Designing a minibinder for a Neisseria Arm DNA-binding domain

The target is an Arm DNA-binding domain-containing protein from Neisseria, and the sequence used here may be just one domain of it. The binding site spreads across several strands and their neighboring loops, rich in lysine and arginine, and takes in a more hydrophobic stretch toward the C-terminus.

Target sequence: MKLNDRQIKNAKPAEKPFKLNDGKGLYLYINTSVGKLWRFDFSHNGKRKTLSIGKYPTVSLAEARQTAENARRLLASGQDPNRKSVNGKPLSVIPFGTLPPSGINTVKQD

The starting binder is a helical protein of 88 residues: SELFREARKIYEVLKKYMDEEDAEDAANYIVEALIFFYDSIKNAERAADEAFIMFKDMMKRQGLPKVNLEEVKKAMKRYAEALKRARQ

Computed backbone of the complex, before any changes:
Amino acid sequence: MKLNDRQIKNAKPAEKPFKLNDGKGLYLYINTSVGKLWRFDFSHNGKRKTLSIGKYPTVSLAEARQTAENARRLLASGQDPNRKSVNGKPLSVIPFGTLPPSGINTVKQD
Amino acid sequence: SELFREARKIYEVLKKYMDEEDAEDAANYIVEALIFFYDSIKNAERAADEAFIMFKDMMKRQGLPKVNLEEVKKAMKRYAEALKRARQ
Repeated sequence: MKLNDRQIKNAKPAEKPFKLNDGKGLYLYINTSVGKLWRFDFSHNGKRKTLSIGKYPTVSLAEARQTAENARRLLASGQDPNRKSVNGKPLSVIPFGTLPPSGINTVKQD
Repeated sequence: SELFREARKIYEVLKKYMDEEDAEDAANYIVEALIFFYDSIKNAERAADEAFIMFKDMMKRQGLPKVNLEEVKKAMKRYAEALKRARQ
């Protein structure tokens, strides 16, 4: 079932977190008190994974759909959307070897 | 940095139970959730609680190995406190 803007705007927190599905792995996660988070669930090389797209309304329904579509194109080419920039979104993977976390805005510079 | 060191600790806890790829993916998922909830709620304890709920749901959906949940939550709380300090 595809979402529309009215459903998203009218979605209110409940006692438990819940999801509003847009289809093809794209959904909006609604927590108990704050926030609406776009997520895209996918499979890559036998592993189930989730791409964090961003928060509503900063990321609109149309933008979330475009990001999911771009992620599907990466998957079709054999690439992992979590390991590639998708629609200008910074990479979400922290290389916990020797590099600091990227794109999280949580690291104070020296 | 403090945030990087605390994020690494979350990864290190997860790496005990799963391969490097899964542990990196899960640690990043957790860190993003912690940042989102802390910036929304402005309370480290509550942010860690909400992120932990979201993390447990993701583990089940992805079929990840069972982990020591208390150890993970403790590391998540430390990260949330580091966020509080960094945001001051």

Nothing here is measured in a lab: every structure and every outcome is a computer prediction. Each trial makes one change to the best binder so far, called the reference, and is compared with it.

1. Glu32Tyr replaces a glutamate on the binder's second helix that hydrogen-bonds to target Ser52. With this change, binding is predicted to be far poorer. The variant has no reliable placement on the target, so its contacts are unknown, but a bulky ring may not fit where the glutamate does.

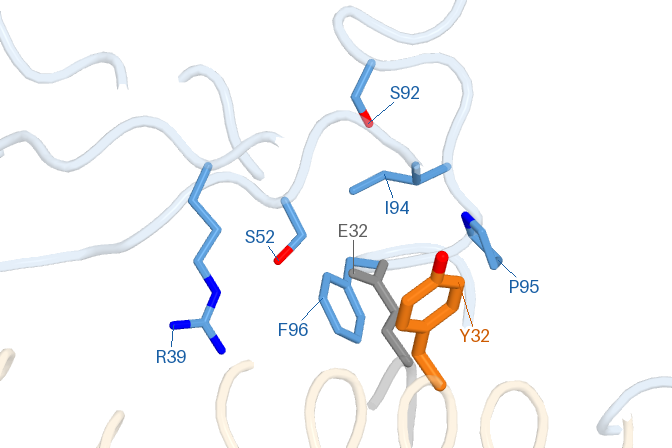
Glu32Tyr near target Arg39, Ser52 and Ser92, with the old side chain in gray, the new one in orange and target residues in blue. Throughout, dashed lines are the polar contacts of just the one model drawn; the description keeps to bonds found in a majority of the models.

2. Arg87Tyr alters the binder's fourth helix, at a position with no lasting contact with the target. The predicted consequence for complex formation is little or no difference. Tyrosine finds no regular partner either, which probably explains the indifference. The starting design remains the reference.

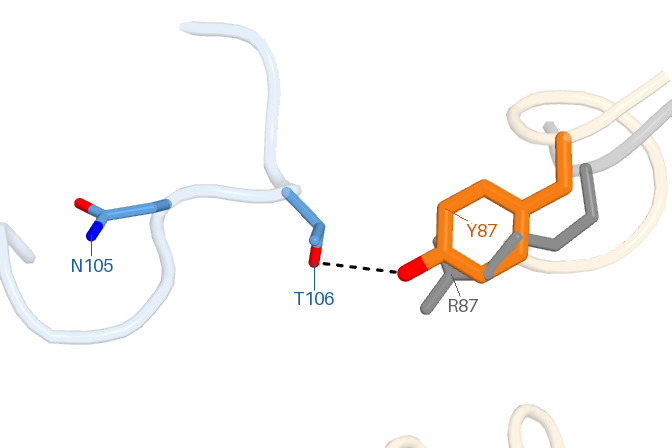
Arg87Tyr, shown with target Asn105 and Thr106.

3. Glu50Tyr swaps out a glutamate on the binder's third helix that hydrogen-bonds to Thr32 in a target loop. If it goes ahead, the reference is expected to be the better binder by far. No dependable complex emerges, perhaps because the loop needs a compact hydrogen-bond acceptor that tyrosine cannot mimic.

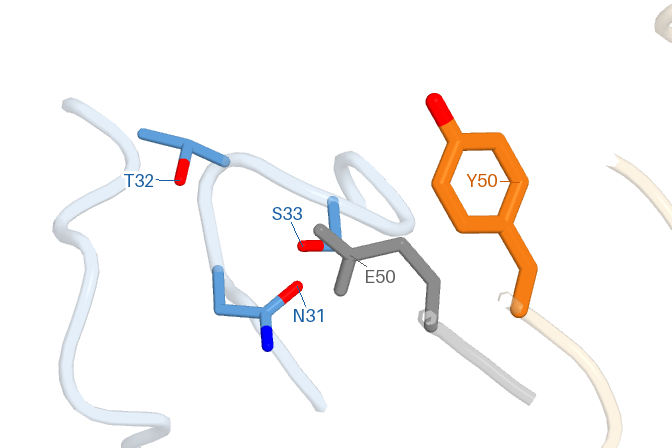
Glu50Tyr beside target Asn31, Thr32 and Ser33.

4. Gln62Asn shortens a third-helix side chain that rests against target Arg48 and Lys49 and hydrogen-bonds to target Thr50. The change makes the design bind far better in the prediction, and it becomes the reference. Asparagine keeps the same partners, while binder Glu24 gains contact with target Pro95 and binder Met54 with target Arg39. Holding the same amide on a shorter stem may let the helix settle more snugly against the strand.

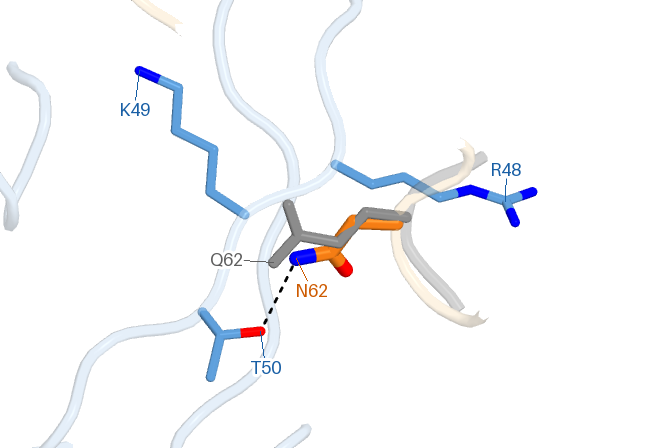
Gln62Asn alongside target Arg48, Lys49 and Thr50.

5. Met54Glu puts a charge on the third helix, where methionine lies against target Tyr29, Leu37 and Arg39. The computed estimate is that it greatly diminishes binding. Glutamate forms a salt bridge with target Arg39 but gives up the methionine's packing, and binder Glu50 moves its hydrogen bond from target Thr32 to Ser33. The new charge pair apparently cannot repay the loss of a nonpolar side chain on this largely hydrophobic patch.

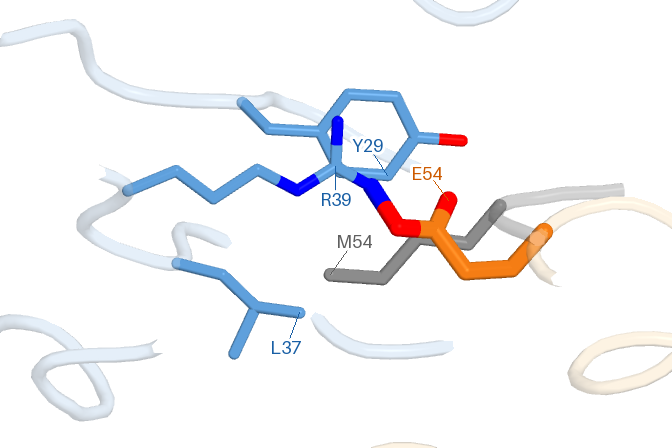
Met54Glu with target Tyr29, Leu37 and Arg39.

6. Glu32Gln turns the binder's acid, which in this reference leans on target Ser52, into an amide of nearly the same shape. This variant is one to drop, with much weaker predicted binding. It cannot be placed on the target with any certainty. Since size hardly changes, the negative charge may be what matters on this basic surface, even though the glutamate makes no salt bridge.

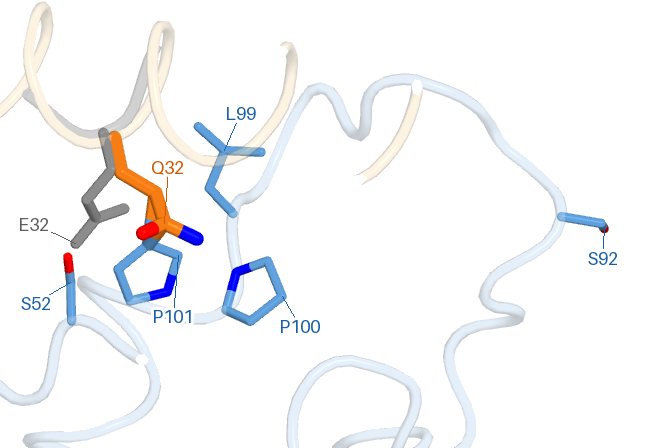
Glu32Gln near target Ser52, Ser92 and Leu99.

7. Glu32Arg reverses the charge of that same binder residue next to target Ser52. If this change is made, binding is expected to be much poorer. Again there is no trustworthy bound arrangement. An aromatic, a neutral and a positive replacement all fare badly, which points to a preference for the carboxylate.

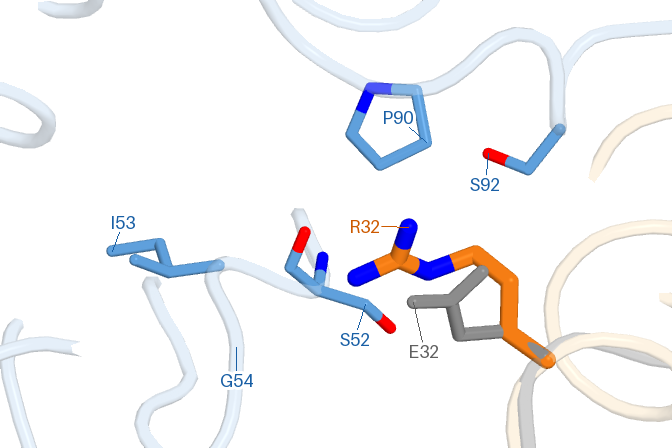
Glu32Arg laid onto the earlier design's pose, with target Ser52, Ile53, Gly54 and Ser92.

8. Met58Gly removes a third-helix side chain that only grazes target Thr50. The computed effect on complex formation is a large loss. Glycine makes just a glancing contact with target Arg39, and binder Arg61 gains one with target Tyr27, so the contacts do not explain the result. Glycine may destabilize the helix or leave a gap in the binder's own packing.

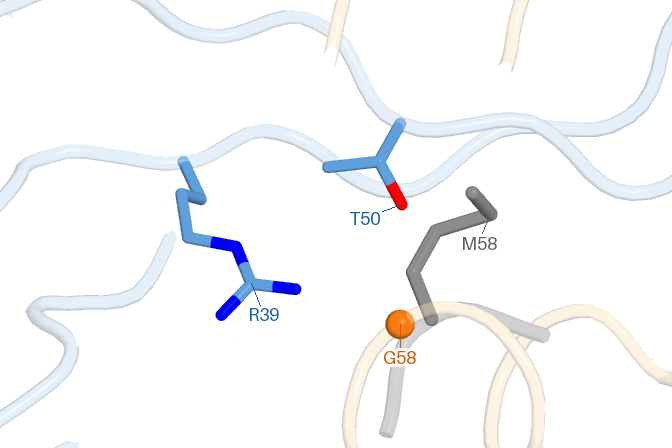
Met58Gly with target Arg39 and Thr50.

9. Glu50Leu places a hydrophobic residue where the binder's glutamate now hydrogen-bonds to target Asn31 and Thr32. The reference is predicted to outperform this variant as a binder by a wide margin. The variant's position on the target is uncertain, but a leucine side chain cannot form those hydrogen bonds, a likely cause of the loss.

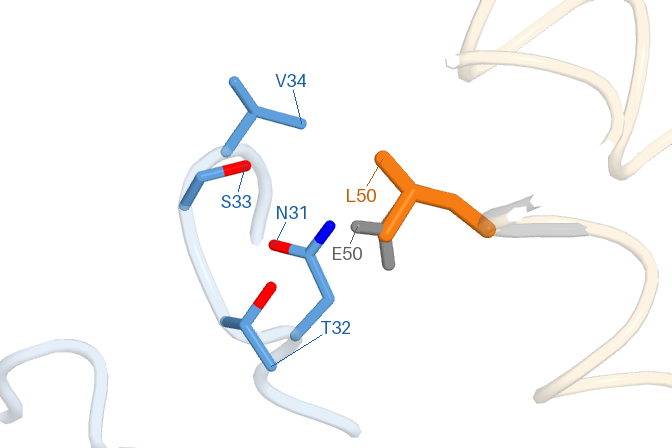
Glu50Leu overlaid on the earlier design's pose, beside target Asn31, Thr32, Ser33 and Val34.

10. Phe36Tyr adds a hydroxyl to a second-helix ring that sits against target Gly35, Leu37 and Lys55. As modelled, the change makes the design bind about as well as before, and it is not carried forward. Tyrosine touches the same residues, suggesting that the ring does the work and the hydroxyl is simply tolerated.

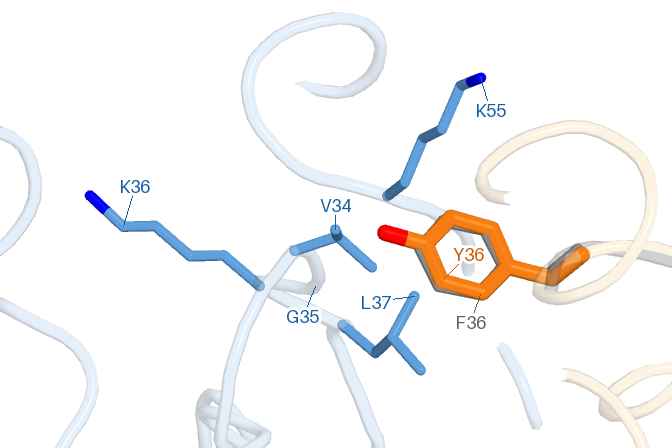
Phe36Tyr with target Gly35, Leu37 and Lys55.

11. Ile53Phe enlarges a third-helix residue that lightly brushes target Pro17 and Tyr29. The prediction leaves binding essentially unchanged, so the reference keeps its isoleucine. Phenylalanine makes fuller contact with target Pro17, while contacts elsewhere come and go: binder Phe4 reaches target Pro95, for example, as binder Glu24 leaves it. These gains and losses may cancel out.

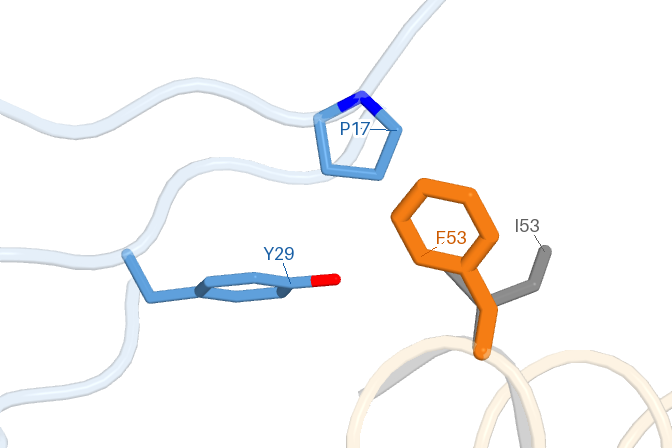
Ile53Phe near target Pro17 and Tyr29.

12. Asn28Asp acts on a second-helix asparagine that nestles against target Val93 and Ile94 and hydrogen-bonds to the latter's backbone. The variant is set aside, as it is predicted to bind worse. The binder shifts, the aspartate meets target Thr98 instead, and binder Arg8 and Glu24 lose contacts with target Phe96. Aspartate's side chain cannot donate a hydrogen bond, and its charge probably suits this hydrophobic stretch poorly.

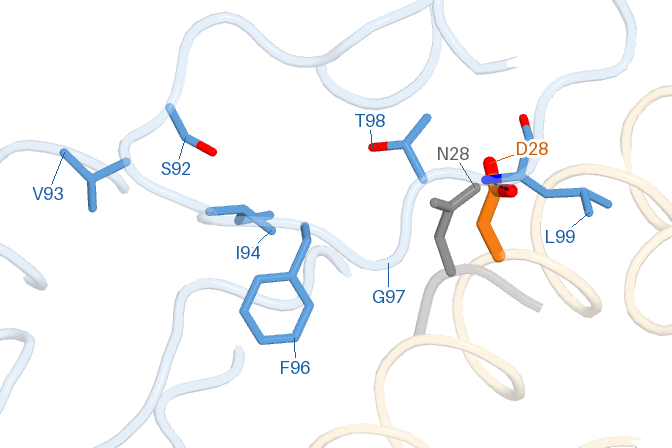
Asn28Asp with target Val93, Ile94, Phe96 and Thr98.

13. Asn62Trp brings a large ring to the binder position that touches target Arg48 and Lys49 and hydrogen-bonds to target Thr50. With tryptophan there, predicted binding is far poorer. It retains those contacts and even adds packing against Thr50, but binder Met54 loses target Leu37 and binder Arg61 no longer lies against target Lys19. The extra bulk seems to disturb how the rest of the helix sits.

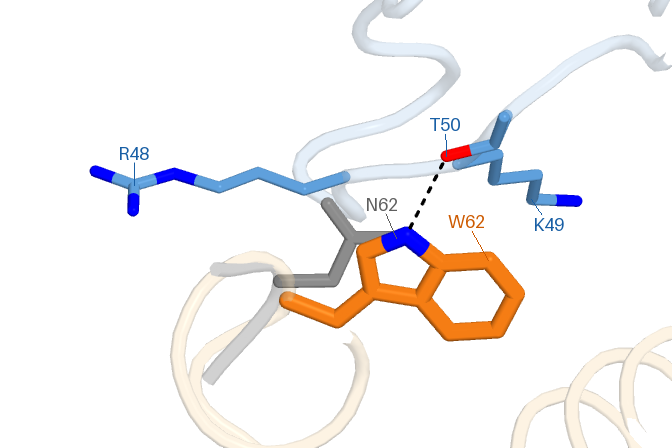
Asn62Trp alongside target Arg48, Lys49 and Thr50.

14. Glu21Asn neutralizes a second-helix residue that touches target Lys47, forms a salt bridge with target Lys49 and hydrogen-bonds through its backbone to target Arg83. It also sits near the like charge of target Asp80. For complex formation, the predicted result is a large loss. Asparagine keeps the backbone bond and adds another hydrogen bond to Arg83, but lets go of both lysines. Losing them appears to outweigh any relief from repulsion.

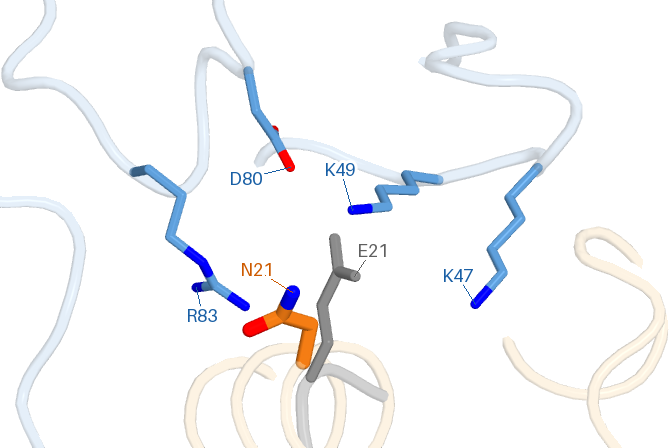
Glu21Asn among target Lys47, Lys49, Asp80 and Arg83.

15. Asn62Tyr puts another aromatic in place of the binder asparagine that meets target Arg48, Lys49 and Thr50. Should it go ahead, the reference is expected to remain much the better binder. No convincing bound structure results. With glutamine, tryptophan and tyrosine all far behind asparagine, this spot seems to favor a short side chain.

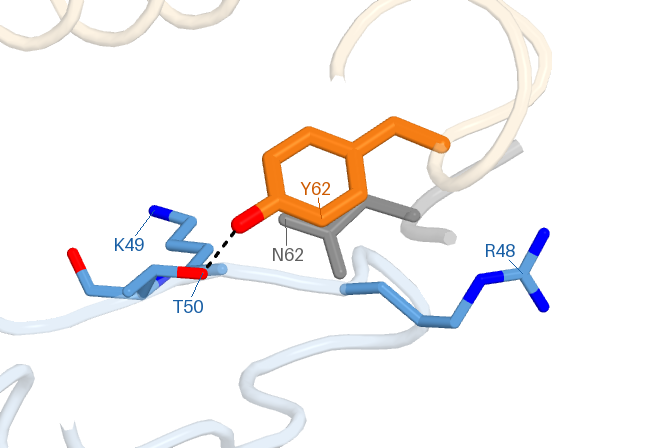
Asn62Tyr with target Arg48, Lys49 and Thr50.

16. Glu50Arg substitutes a long, positive side chain for the binder glutamate bonded to target Asn31 and Thr32. In the prediction, this makes the design bind far worse, and its placement is left unresolved. Arginine is polar, but its side chain donates hydrogen bonds where glutamate accepts them. Together with tyrosine and leucine, it suggests that this loop prefers a negatively charged acceptor.

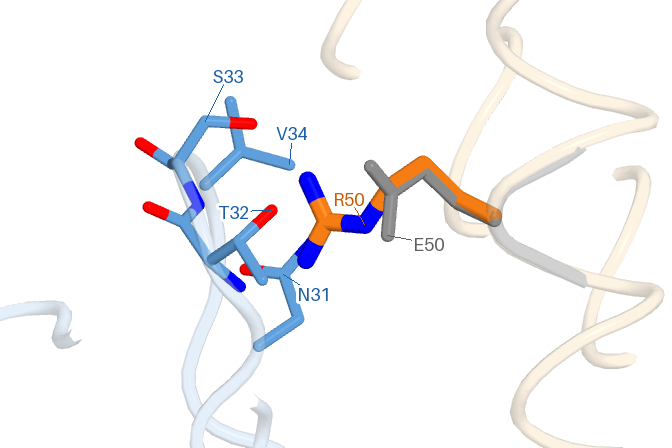
Glu50Arg laid onto the earlier design's pose, next to target Asn31, Thr32, Ser33 and Val34.

17. Asp57Met replaces a third-helix aspartate that forms a salt bridge with target Lys19. The computed estimate is sharply diminished binding. The complex is too uncertain to read contacts from, but methionine has no charge to offer the lysine, so the missing salt bridge is a plausible cause.

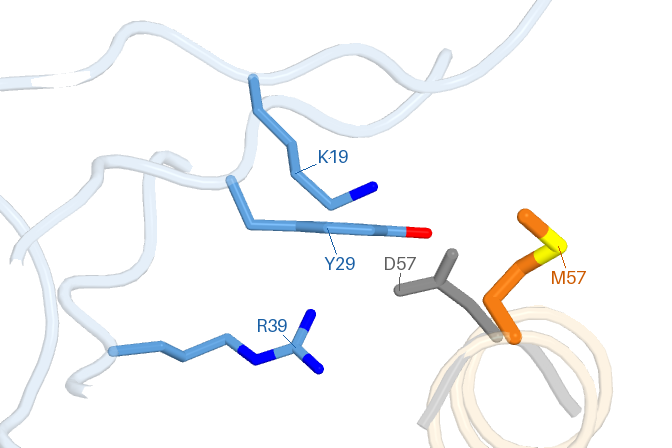
Asp57Met superimposed on the earlier design's pose, with target Lys19, Tyr29 and Arg39.

18. Phe37Asn trades a second-helix ring, which lies against target Asn31 and Val34, for a small amide. This variant is a keeper: it is predicted to bind better and becomes the reference. The new asparagine hydrogen-bonds to target Asn31, binder Phe36 extends its packing to target Tyr29 and Asn31, and binder Glu32 regains its hydrogen bond to target Ser52. In exchange, binder Ile41 loses target Val34, and binder Met54 loses target Leu37 and Arg39. A polar partner probably suits Asn31 better, and the smaller side chain may give the neighboring ring room to settle.

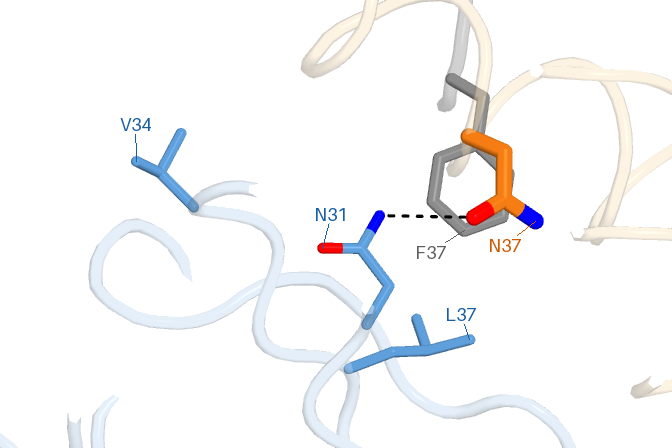
Phe37Asn near target Asn31, Val34 and Leu37.

19. Phe36Asp exchanges that neighboring binder ring, now touching target Tyr29, Asn31, Gly35, Lys36, Leu37 and Lys55, for a short acid. If this change is made, binding is predicted to be far poorer, so the reference stands. Aspartate holds no stable contact, binder Asp39 loses its salt bridge to target Lys55, and binder Ser40 loses its hydrogen bonds to target Asn31 and Ser33. The ring likely anchors this part of the helix in a way that charge cannot, even with lysines close by.

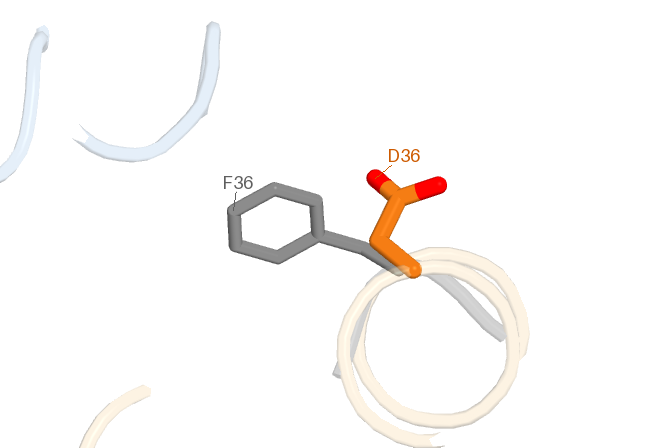
Phe36Asp, with the old binder laid onto the new pose.

The best design overall carries Gln62Asn/Phe37Asn. It is predicted to bind far better than the starting design, and its interface is modelled with confidence.

Final sequence: SELFREARKIYEVLKKYMDEEDAEDAANYIVEALIFNYDSIKNAERAADEAFIMFKDMMKRNGLPKVNLEEVKKAMKRYAEALKRARQ

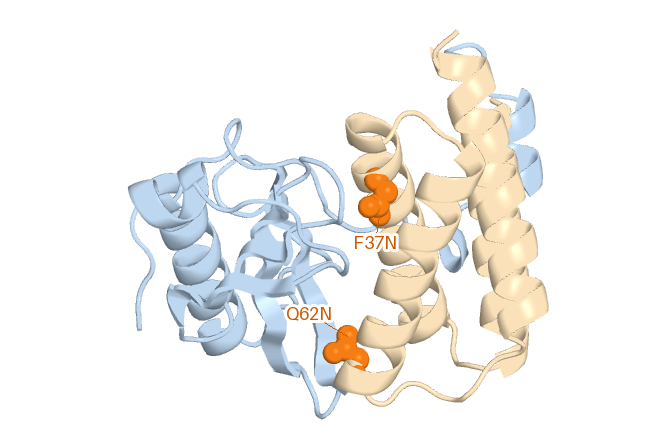
The whole final complex, with the target in pale blue, the binder in pale orange and the side chains that differ from the start as orange spheres.

What does this target want from a binder? The predictions favor an acidic face on the second and third helices, matched to particular partners. Binder Glu21 pairs with target Lys49, and binder Asp57 with target Lys19. Binder Glu32 and Glu50 hydrogen-bond to target Ser52 and Thr32, respectively, and tolerate none of the replacements tried. Binder Asp19, Asp22, Glu24 and Asp25 add salt bridges to the target's cluster of Lys47, Lys49 and Arg83, though no trial tests them.

Between these charges, the predictions favor nonpolar packing and small amides. Binder position 36 calls for an aromatic ring, either phenylalanine or tyrosine, and position 54 does far better with methionine than with glutamate. Asparagine is the preferred residue among those tried at binder positions 28, 37 and 62, where it hydrogen-bonds to the target's Ile94 backbone, Asn31 and Thr50, respectively. Binder positions 53 and 87 each accept the one substitution tried, to no benefit.

The predictions argue against neutralizing or reversing the key acids, and also against adding acids at binder positions 28, 36 and 54, however basic the target is overall. They likewise disfavor bulk at binder position 62, and glycine at position 58 even though the methionine there scarcely meets the target.